The target is the sulfur relay protein TusB/DsrH from Coprothermobacter, or possibly one domain of it: MSLIMVKFSPNGKMLNSLLFDAAMDGDDLLLIQDGVLYAVAKPELVDELKERGVNVYACKDDLIARGYDPSTVNANVVDYEGIVDLIEKNPKIIS

The starting design is a minibinder of 63 residues: SDAEYDQATAILAEVEAGNLSLDELKEKLSEMKQLLKNSKDSLLRRIFREMVKYINSEIAKAQ

Co-folded model of the target and the binder:
């Protein structure tokens, strides 16, 4: 079980695509900063990850800061305390 | 560990930049395969396997 943190937007690096392909059942995947745009712009990708058994999270404050309504995304919305909890429960973190 | 991941992401960045010759791409593939072989972390192994696949696709384009 691992935490994968995605910080760059969909128009960003090949690394994001490789991380999404590597994620598997039981992994936590956290969208923060510009990475929250995946939950808005790529909802089918979020659904695919969830079907694979990945727990997908999006930072509430980063969504609000970018003008999005957190209630409209299909990821699990977390505040900063929830993010700390994710970091603490995962022995391996990739960013 | 973090050192293995940093090495792998540096290799990825060089390949992604698109300035490597075929011989240089093959050298990067070998380096990435060595990282994959040596890694004990299941997540890192999955990530490195995806990176190997990507580098192989870049080699195919260069041939």
């Amino acid at each position: 079980m691992s935490l994968i943190m995605v910080k760059f937007s969909p128009n960003g690096k090949m690394l994001n695509s490789l991380l999404f392909d590597a994620a598997m059942d039981g992994d936590d995947l956290l969208l923060i900063q510009d990475g929250v745009l995946y939950a808005v712009a790529k909802p089918e990708l979020v659904d695919e990850l969830k079907e694979r058994g990945v727990n997908v999270y999006a930072c509430k404050d980063d969504l609000i800061a970018r003008g999005y309504d957190p209630s409209t995304v299909n990821a699990n919305v977390v505040d900063y305390e929830g993010i700390v909890d994710l970091i603490e429960k995962n022995p391996k973190i990739i960013s | 560990s973090d050192a293995e991941y940093d090495q792998a992401t540096a290799i990825l960045a060089e390949v992604e930049a698109g300035n490597l010759s075929l011989d240089e791409l093959k050298e990067k593939l070998s380096e990435m395969k060595q990282l994959l072989k040596n890694s004990k972390d299941s997540l890192l192994r999955r990530i490195f396997r995806e990176m190997v696949k990507y580098i192989n696709s870049e080699i195919a384009k260069a041939q």

The site combines target helix residues M14, L15, L18, L19, D21 and A22 with strand residues S2, I4, K92 and I94 and loop residues G12, K13, M24, D27 and S95. The binder meets it mainly with helices 1 and 3. All structures and outcomes here are computed by a structural model, plausible but untested by experiment. Each mutant is made from, and compared with, the best design so far, called the reference.

Q: In binder helix 3, R46 forms a salt bridge with target D27, lies against M24 and hydrogen-bonds to the A22 backbone. Binder M51 only grazes target L15 and L18. What do R46V and M51F do together?

A: The mutant ranks lower, and the model cannot place it reliably. Valine can make neither of arginine's polar links, which is a possible cause, but the larger side chain at 51 may also contribute.

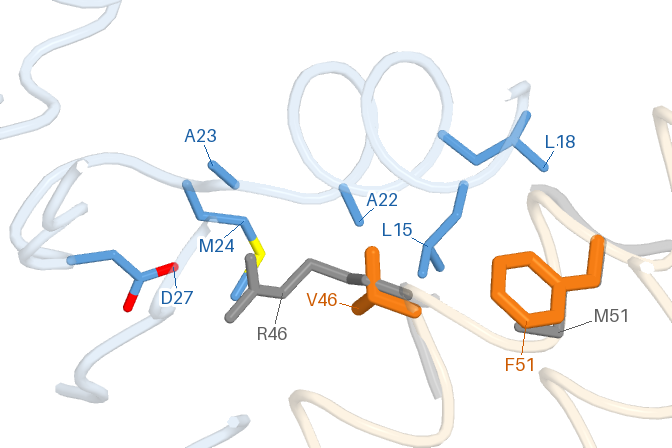
R46V and M51F near target L15, L18, A22, M24 and D27, with old side chains gray, new ones orange and target residues blue. These views use one predicted model apiece and draw its polar contacts as dashes; a bond that most other predictions lack is treated as absent in the text.

Q: R46K keeps the positive charge that pairs with target D27. How does lysine compare?

A: Predicted binding is reduced, and no dependable pose emerges. Charge alone seems insufficient. Arginine's broad guanidinium group may be what lets one residue reach both D27 and the target backbone at A22.

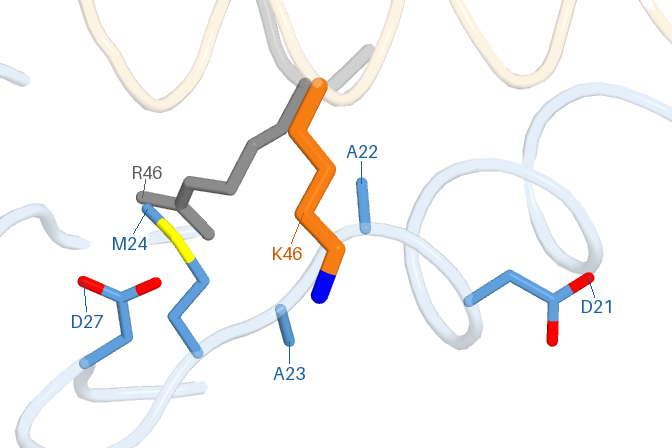
R46K beside target A22, M24 and D27.

Q: In binder helix 1, Y5 rests on target I94, while E16 leans on target M14 and hydrogen-bonds to its backbone. What follows from Y5E with E16F?

A: This mutant is predicted to bind much more weakly, and its placement is uncertain. One change puts a charge by a nonpolar surface and the other removes a hydrogen-bond acceptor, so either or both could be responsible.

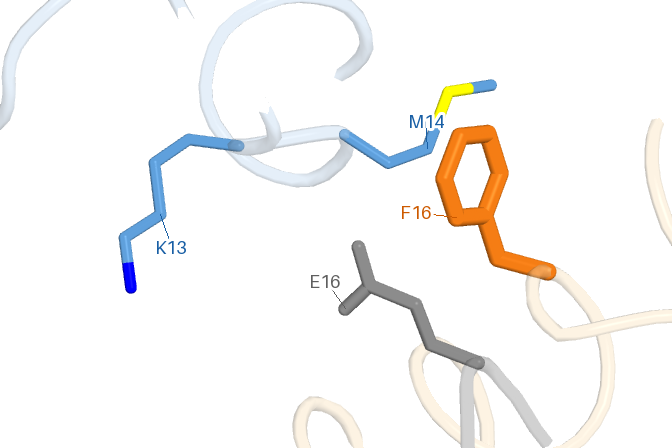
E16F beside target K13 and M14.

Q: Binder L12, in helix 1, sits among target M14, L15 and L18. What happens with the larger side chain of L12F?

A: It underperforms in silico, with no trustworthy pose to inspect. Phenylalanine is also hydrophobic, so the likely difficulty is fitting a rigid ring where leucine sits.

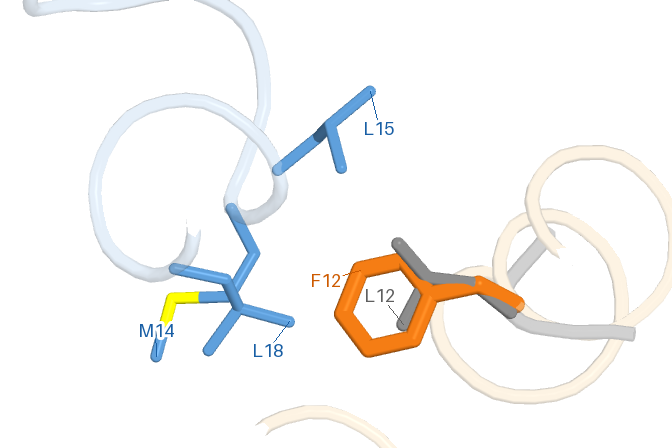
L12F with target M14, L15 and L18.

Q: Y5H keeps a ring at the binder position that rests on target I94. How does it fare?

A: Predicted binding is sharply reduced, and the binder's position is unresolved. Histidine is smaller and more polar than tyrosine, and probably covers I94 poorly.

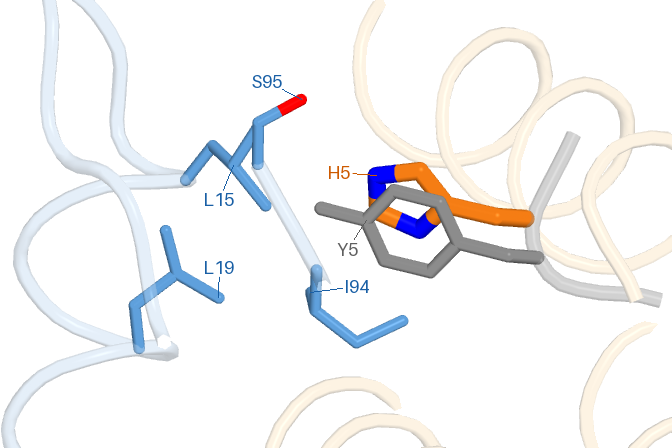
Y5H near target L15, L19, I94 and S95.

Q: Binder Y54, in helix 3, lies against target M14. What does Y54M do?

A: It ranks lower. The model offers no firm contacts for it, but a flat ring may give the target's flexible methionine a better surface than another methionine does.

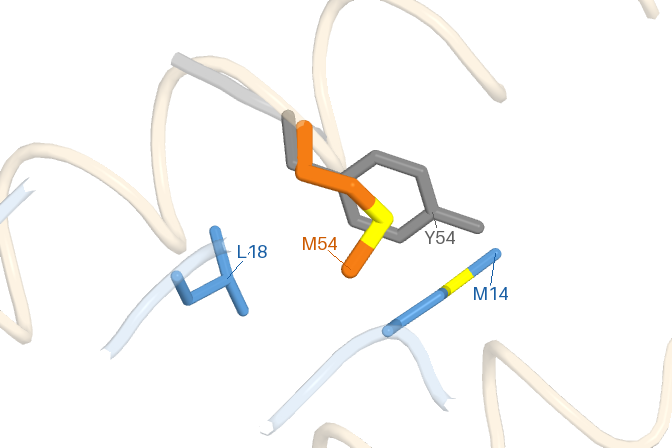
Y54M beside target M14 and L18.

Q: R46Y puts a ring and a hydroxyl where the binder's arginine meets target A22, M24 and D27. Which way does the prediction move?

A: Toward weaker binding, with no clear docking arrangement. Tyrosine could in principle cover M24, but it cannot form the salt bridge to D27, and that loss probably matters.

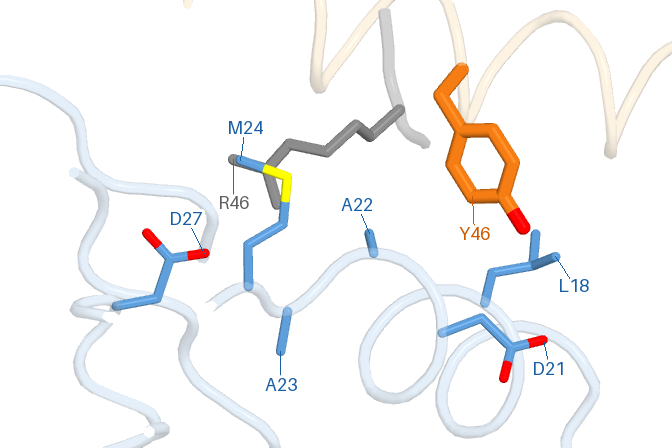
R46Y near target D21, A22, M24 and D27.

Q: Binder E16 both touches target M14 and hydrogen-bonds to its backbone. What about E16M, similar in length but nonpolar?

A: The mutant underperforms in silico and cannot be positioned with confidence. This suggests that glutamate contributes through its hydrogen bond, beyond simply filling space.

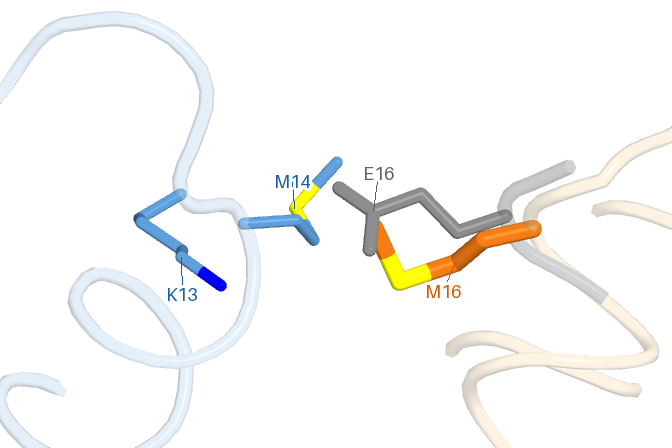
E16M beside target K13 and M14.

Q: Binder T9, in helix 1, touches target L15. T9V trades its hydroxyl for a methyl group. What is the effect?

A: Predicted binding is improved, and T9V is carried forward in the new reference. V9 still touches L15. With nearly the same shape as threonine, it probably offers that leucine a more fully hydrophobic partner.

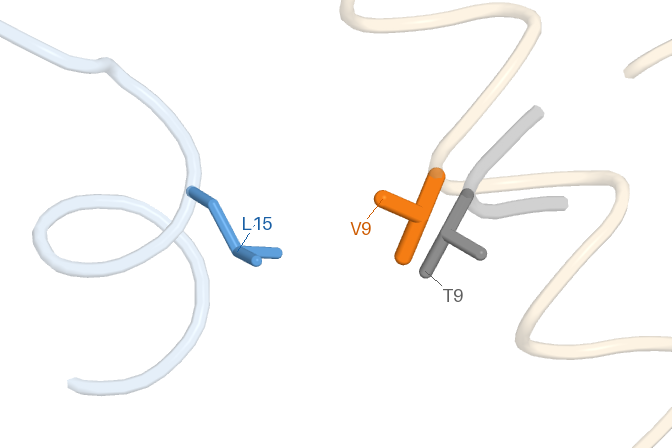
T9V beside target L15.

Q: Binder E50, in helix 3, lies on target L18, D21 and A22, with its negative charge close to that of D21. What does E50M do?

A: It is predicted to bind far more weakly. M50 keeps L18 and D21 but loses A22. That lost contact may matter, though it hardly explains so large a drop when a likely repulsion has also gone.

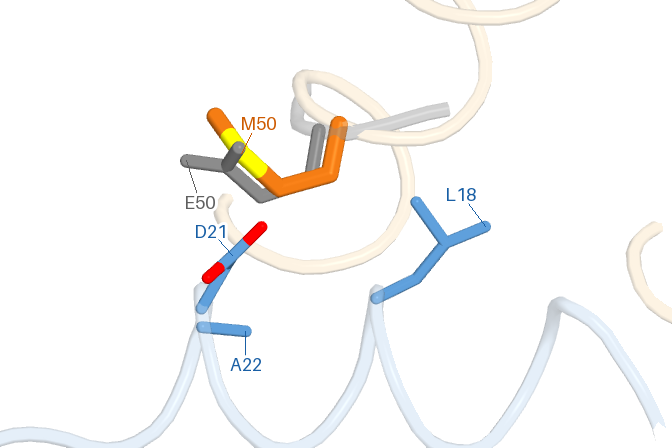
E50M with target L18, D21 and A22.

Q: Y5L swaps the binder's ring on target I94 for a branched hydrophobic side chain. How does it compare?

A: It ranks far lower, and the model settles on no convincing pose. Hydrophobicity alone appears insufficient here; tyrosine's reach or flat shape may be needed.

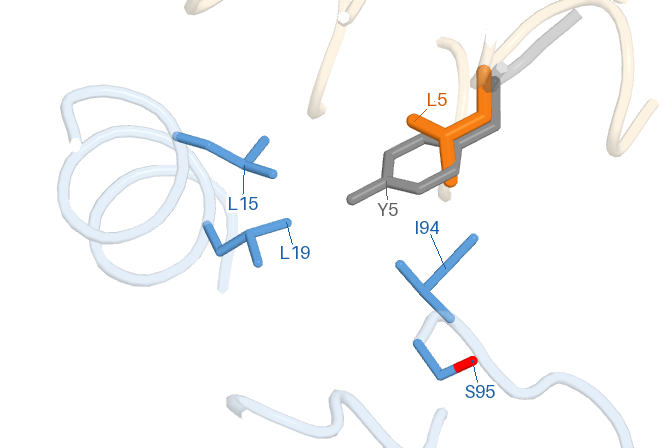
Y5L near target L15, L19, I94 and S95.

Q: Y5F removes just the hydroxyl from the binder's ring on target I94, and E50F replaces the acid lying on target L18, D21 and A22. What does the pair do?

A: Predicted binding is reduced. F5 touches target L15 and L19 as well as I94, while F50 keeps D21 and A22 but loses L18. Wider contact at one position does not ensure a gain, and the cost cannot be assigned to either change alone.

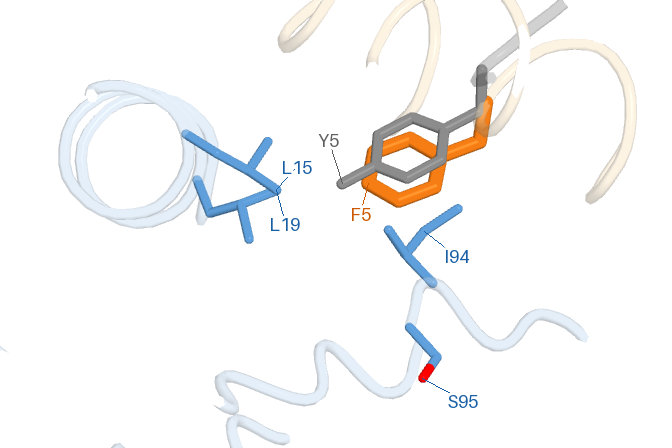
Y5F with target L15, L19, I94 and S95.

Q: Binder L44, in helix 3, rests on target I94, and E50 still lies on target L18, D21 and A22. L44D with E50L makes leucine and an acid trade places. What results?

A: The mutant outperforms the reference in silico, and both changes join T9V. D44 gives up I94 for a salt bridge with target K92, and L50 lies on D21 and A22. Elsewhere in the binder, Y5 gains a hydrogen bond to the backbone of target S95, M51 settles on target L18, and loop residue D41 recovers a salt bridge to K92 seen in the starting design, while L43 leaves target S2.

Moving a negative charge away from D21 and toward K92 is a plausible explanation, although neither change is tested alone.

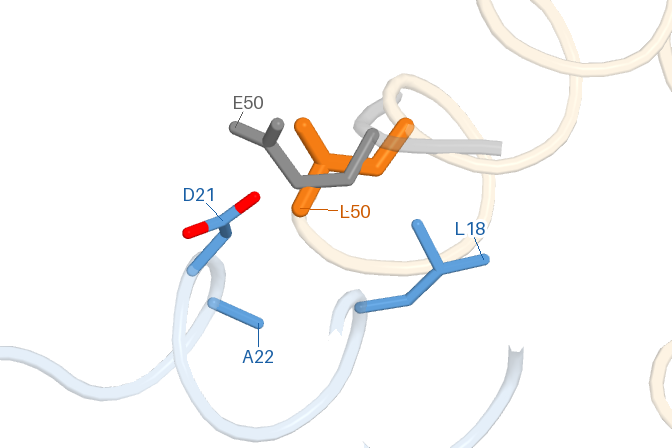
E50L with target L18, D21 and A22.

Q: Binder Y5 now touches target I94 and hydrogen-bonds to the S95 backbone. What happens with Y5V?

A: Predicted binding is greatly reduced. V5 only brushes target K92 and I94, and the hydrogen bond is gone. Valine is probably too short, which agrees with the results for histidine and leucine here.

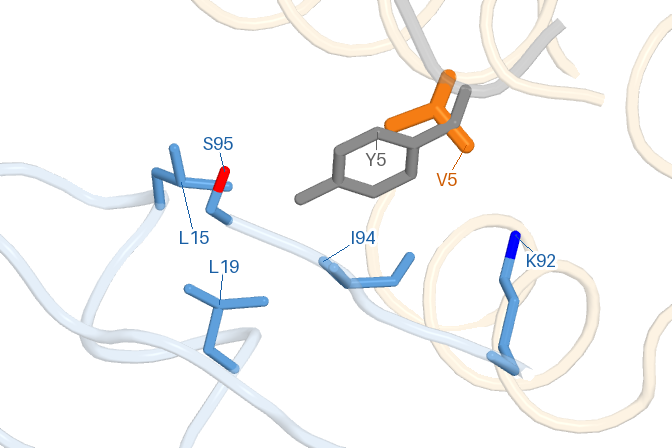
Y5V near target K92, I94 and S95.

Q: Binder Q7, in helix 1, makes no lasting contact with the target. Does adding a charge through Q7E matter?

A: Predicted binding is essentially unchanged, and the reference keeps Q7. E7 likewise has no regular partner on the target, which probably explains the indifference.

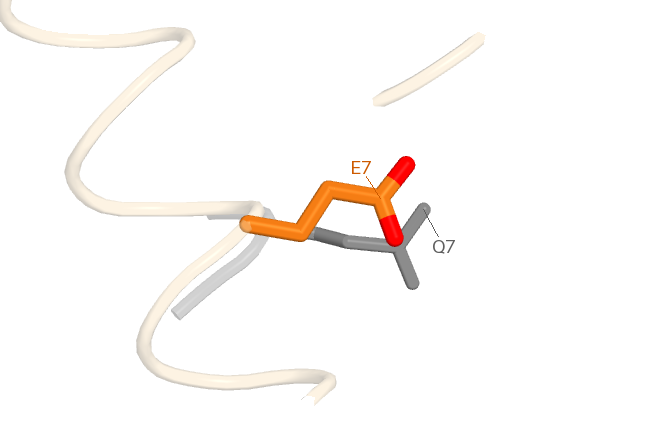
Q7E, with no target residue near enough to draw.

Q: E16T puts a short polar side chain where the binder's glutamate touches target M14 and bonds to its backbone. How does it rank?

A: Much lower. T16 still touches M14, but the hydrogen bond is lost. Taken with E16M, this suggests that the position needs both length and a good acceptor at the tip.

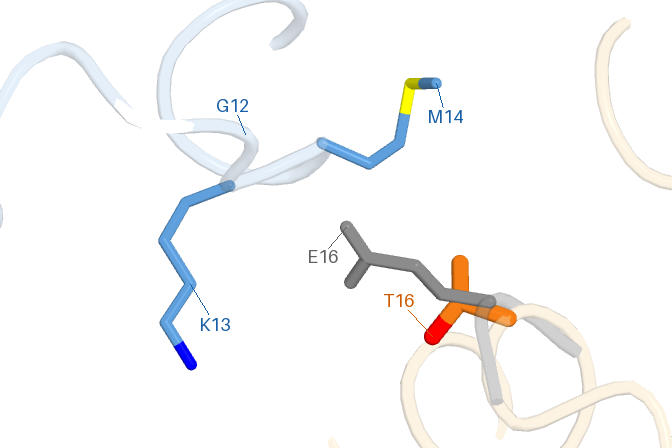
E16T beside target G12, K13 and M14.

Q: In the reference, binder I47 in helix 3 lies against target A22. I47V shortens it by one carbon. What does that do?

A: The mutant is predicted to bind more tightly and becomes the reference. V47 makes only glancing contact with target L19, A22 and I94, so its own contacts do not explain the gain. Perhaps a smaller side chain lets its neighbours seat more comfortably.

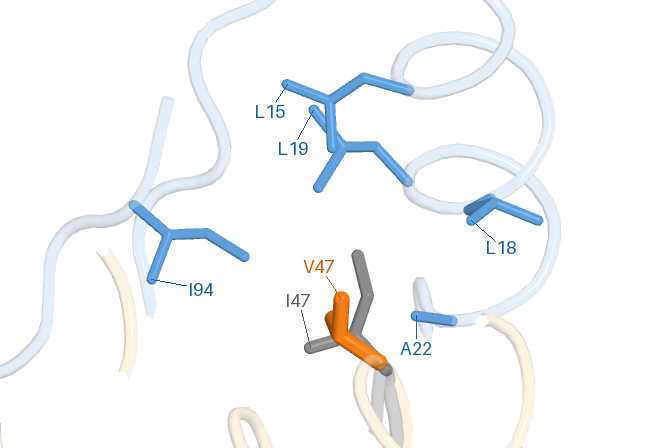
I47V near target L19, A22 and I94.

Q: Binder L50 now lies on target L18, D21 and A22. L50V also removes one carbon. What is the outcome here?

A: It underperforms in silico, so L50 stays. V50 touches the same residues, and new contacts appear between binder L43, V47 and Y54 and target K92, L19 and L18, respectively. These do not account for the decline. Valine's shorter reach or lower helix propensity might.

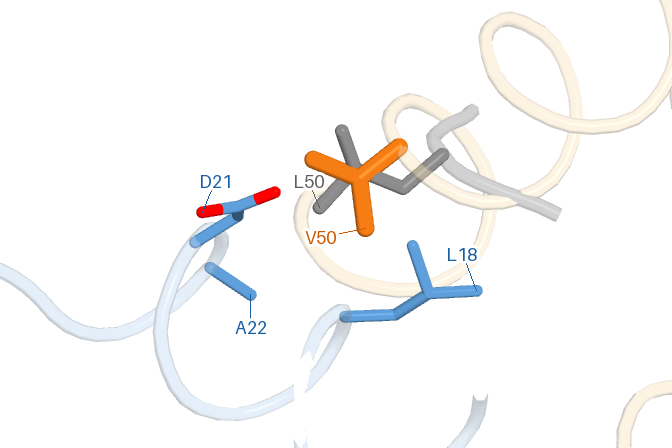
L50V with target L18, D21 and A22.

Q: Binder D44 pairs with target K92, and binder R46 engages target A22, M24 and D27. D44W removes one charge and R46D reverses the other. What happens?

A: The mutant ranks about level with the reference, which is retained, but it docks differently. W44 has no persistent target contact, while D46 lies against target K7 and forms a salt bridge with it. A similar rank in another pose does not show that the original contacts are dispensable in theirs.

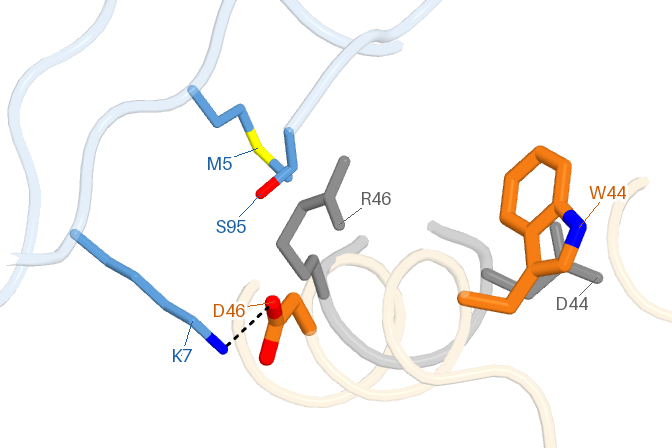
R46D and D44W near target M5, K7 and S95, with the old binder laid onto the new pose.

The best design overall carries T9V, L44D, I47V and E50L: SDAEYDQAVAILAEVEAGNLSLDELKEKLSEMKQLLKNSKDSLDRRVFRLMVKYINSEIAKAQ

It ranks far higher than the starting design, and its interface is predicted with confidence.

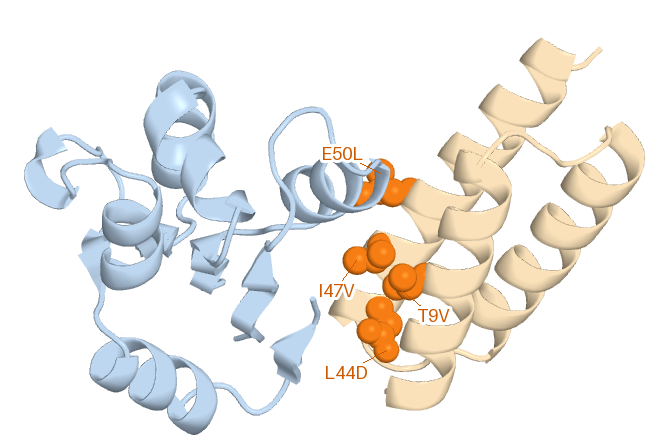
The whole final complex, with the target pale blue, the binder pale orange and side chains that differ from the start as orange spheres.

For this target, the predictions favor a closely fitted hydrophobic centre. Binder V9 and L12 cover target L15, with L12 also reaching M14 and L18. Binder L43 rests on target I4 and I94, binder M51 on target L18, and the ring of binder Y54 on target M14. Valine is preferred to isoleucine at 47, while leucine, introduced together with D44, is the favored residue at 50, over target L18, D21 and A22.

Around that centre, they favor specific polar groups: tyrosine at 5 for target I94 and the S95 backbone, glutamate at 16 for the M14 backbone, arginine at 46 for D27 and the A22 backbone, and aspartates at 41 and 44 for K92. In this pose, they argue against smaller side chains at 5, short or nonpolar ones at 16, phenylalanine at 12, methionine at 50 or 54, valine at 50, and replacing R46, even with lysine.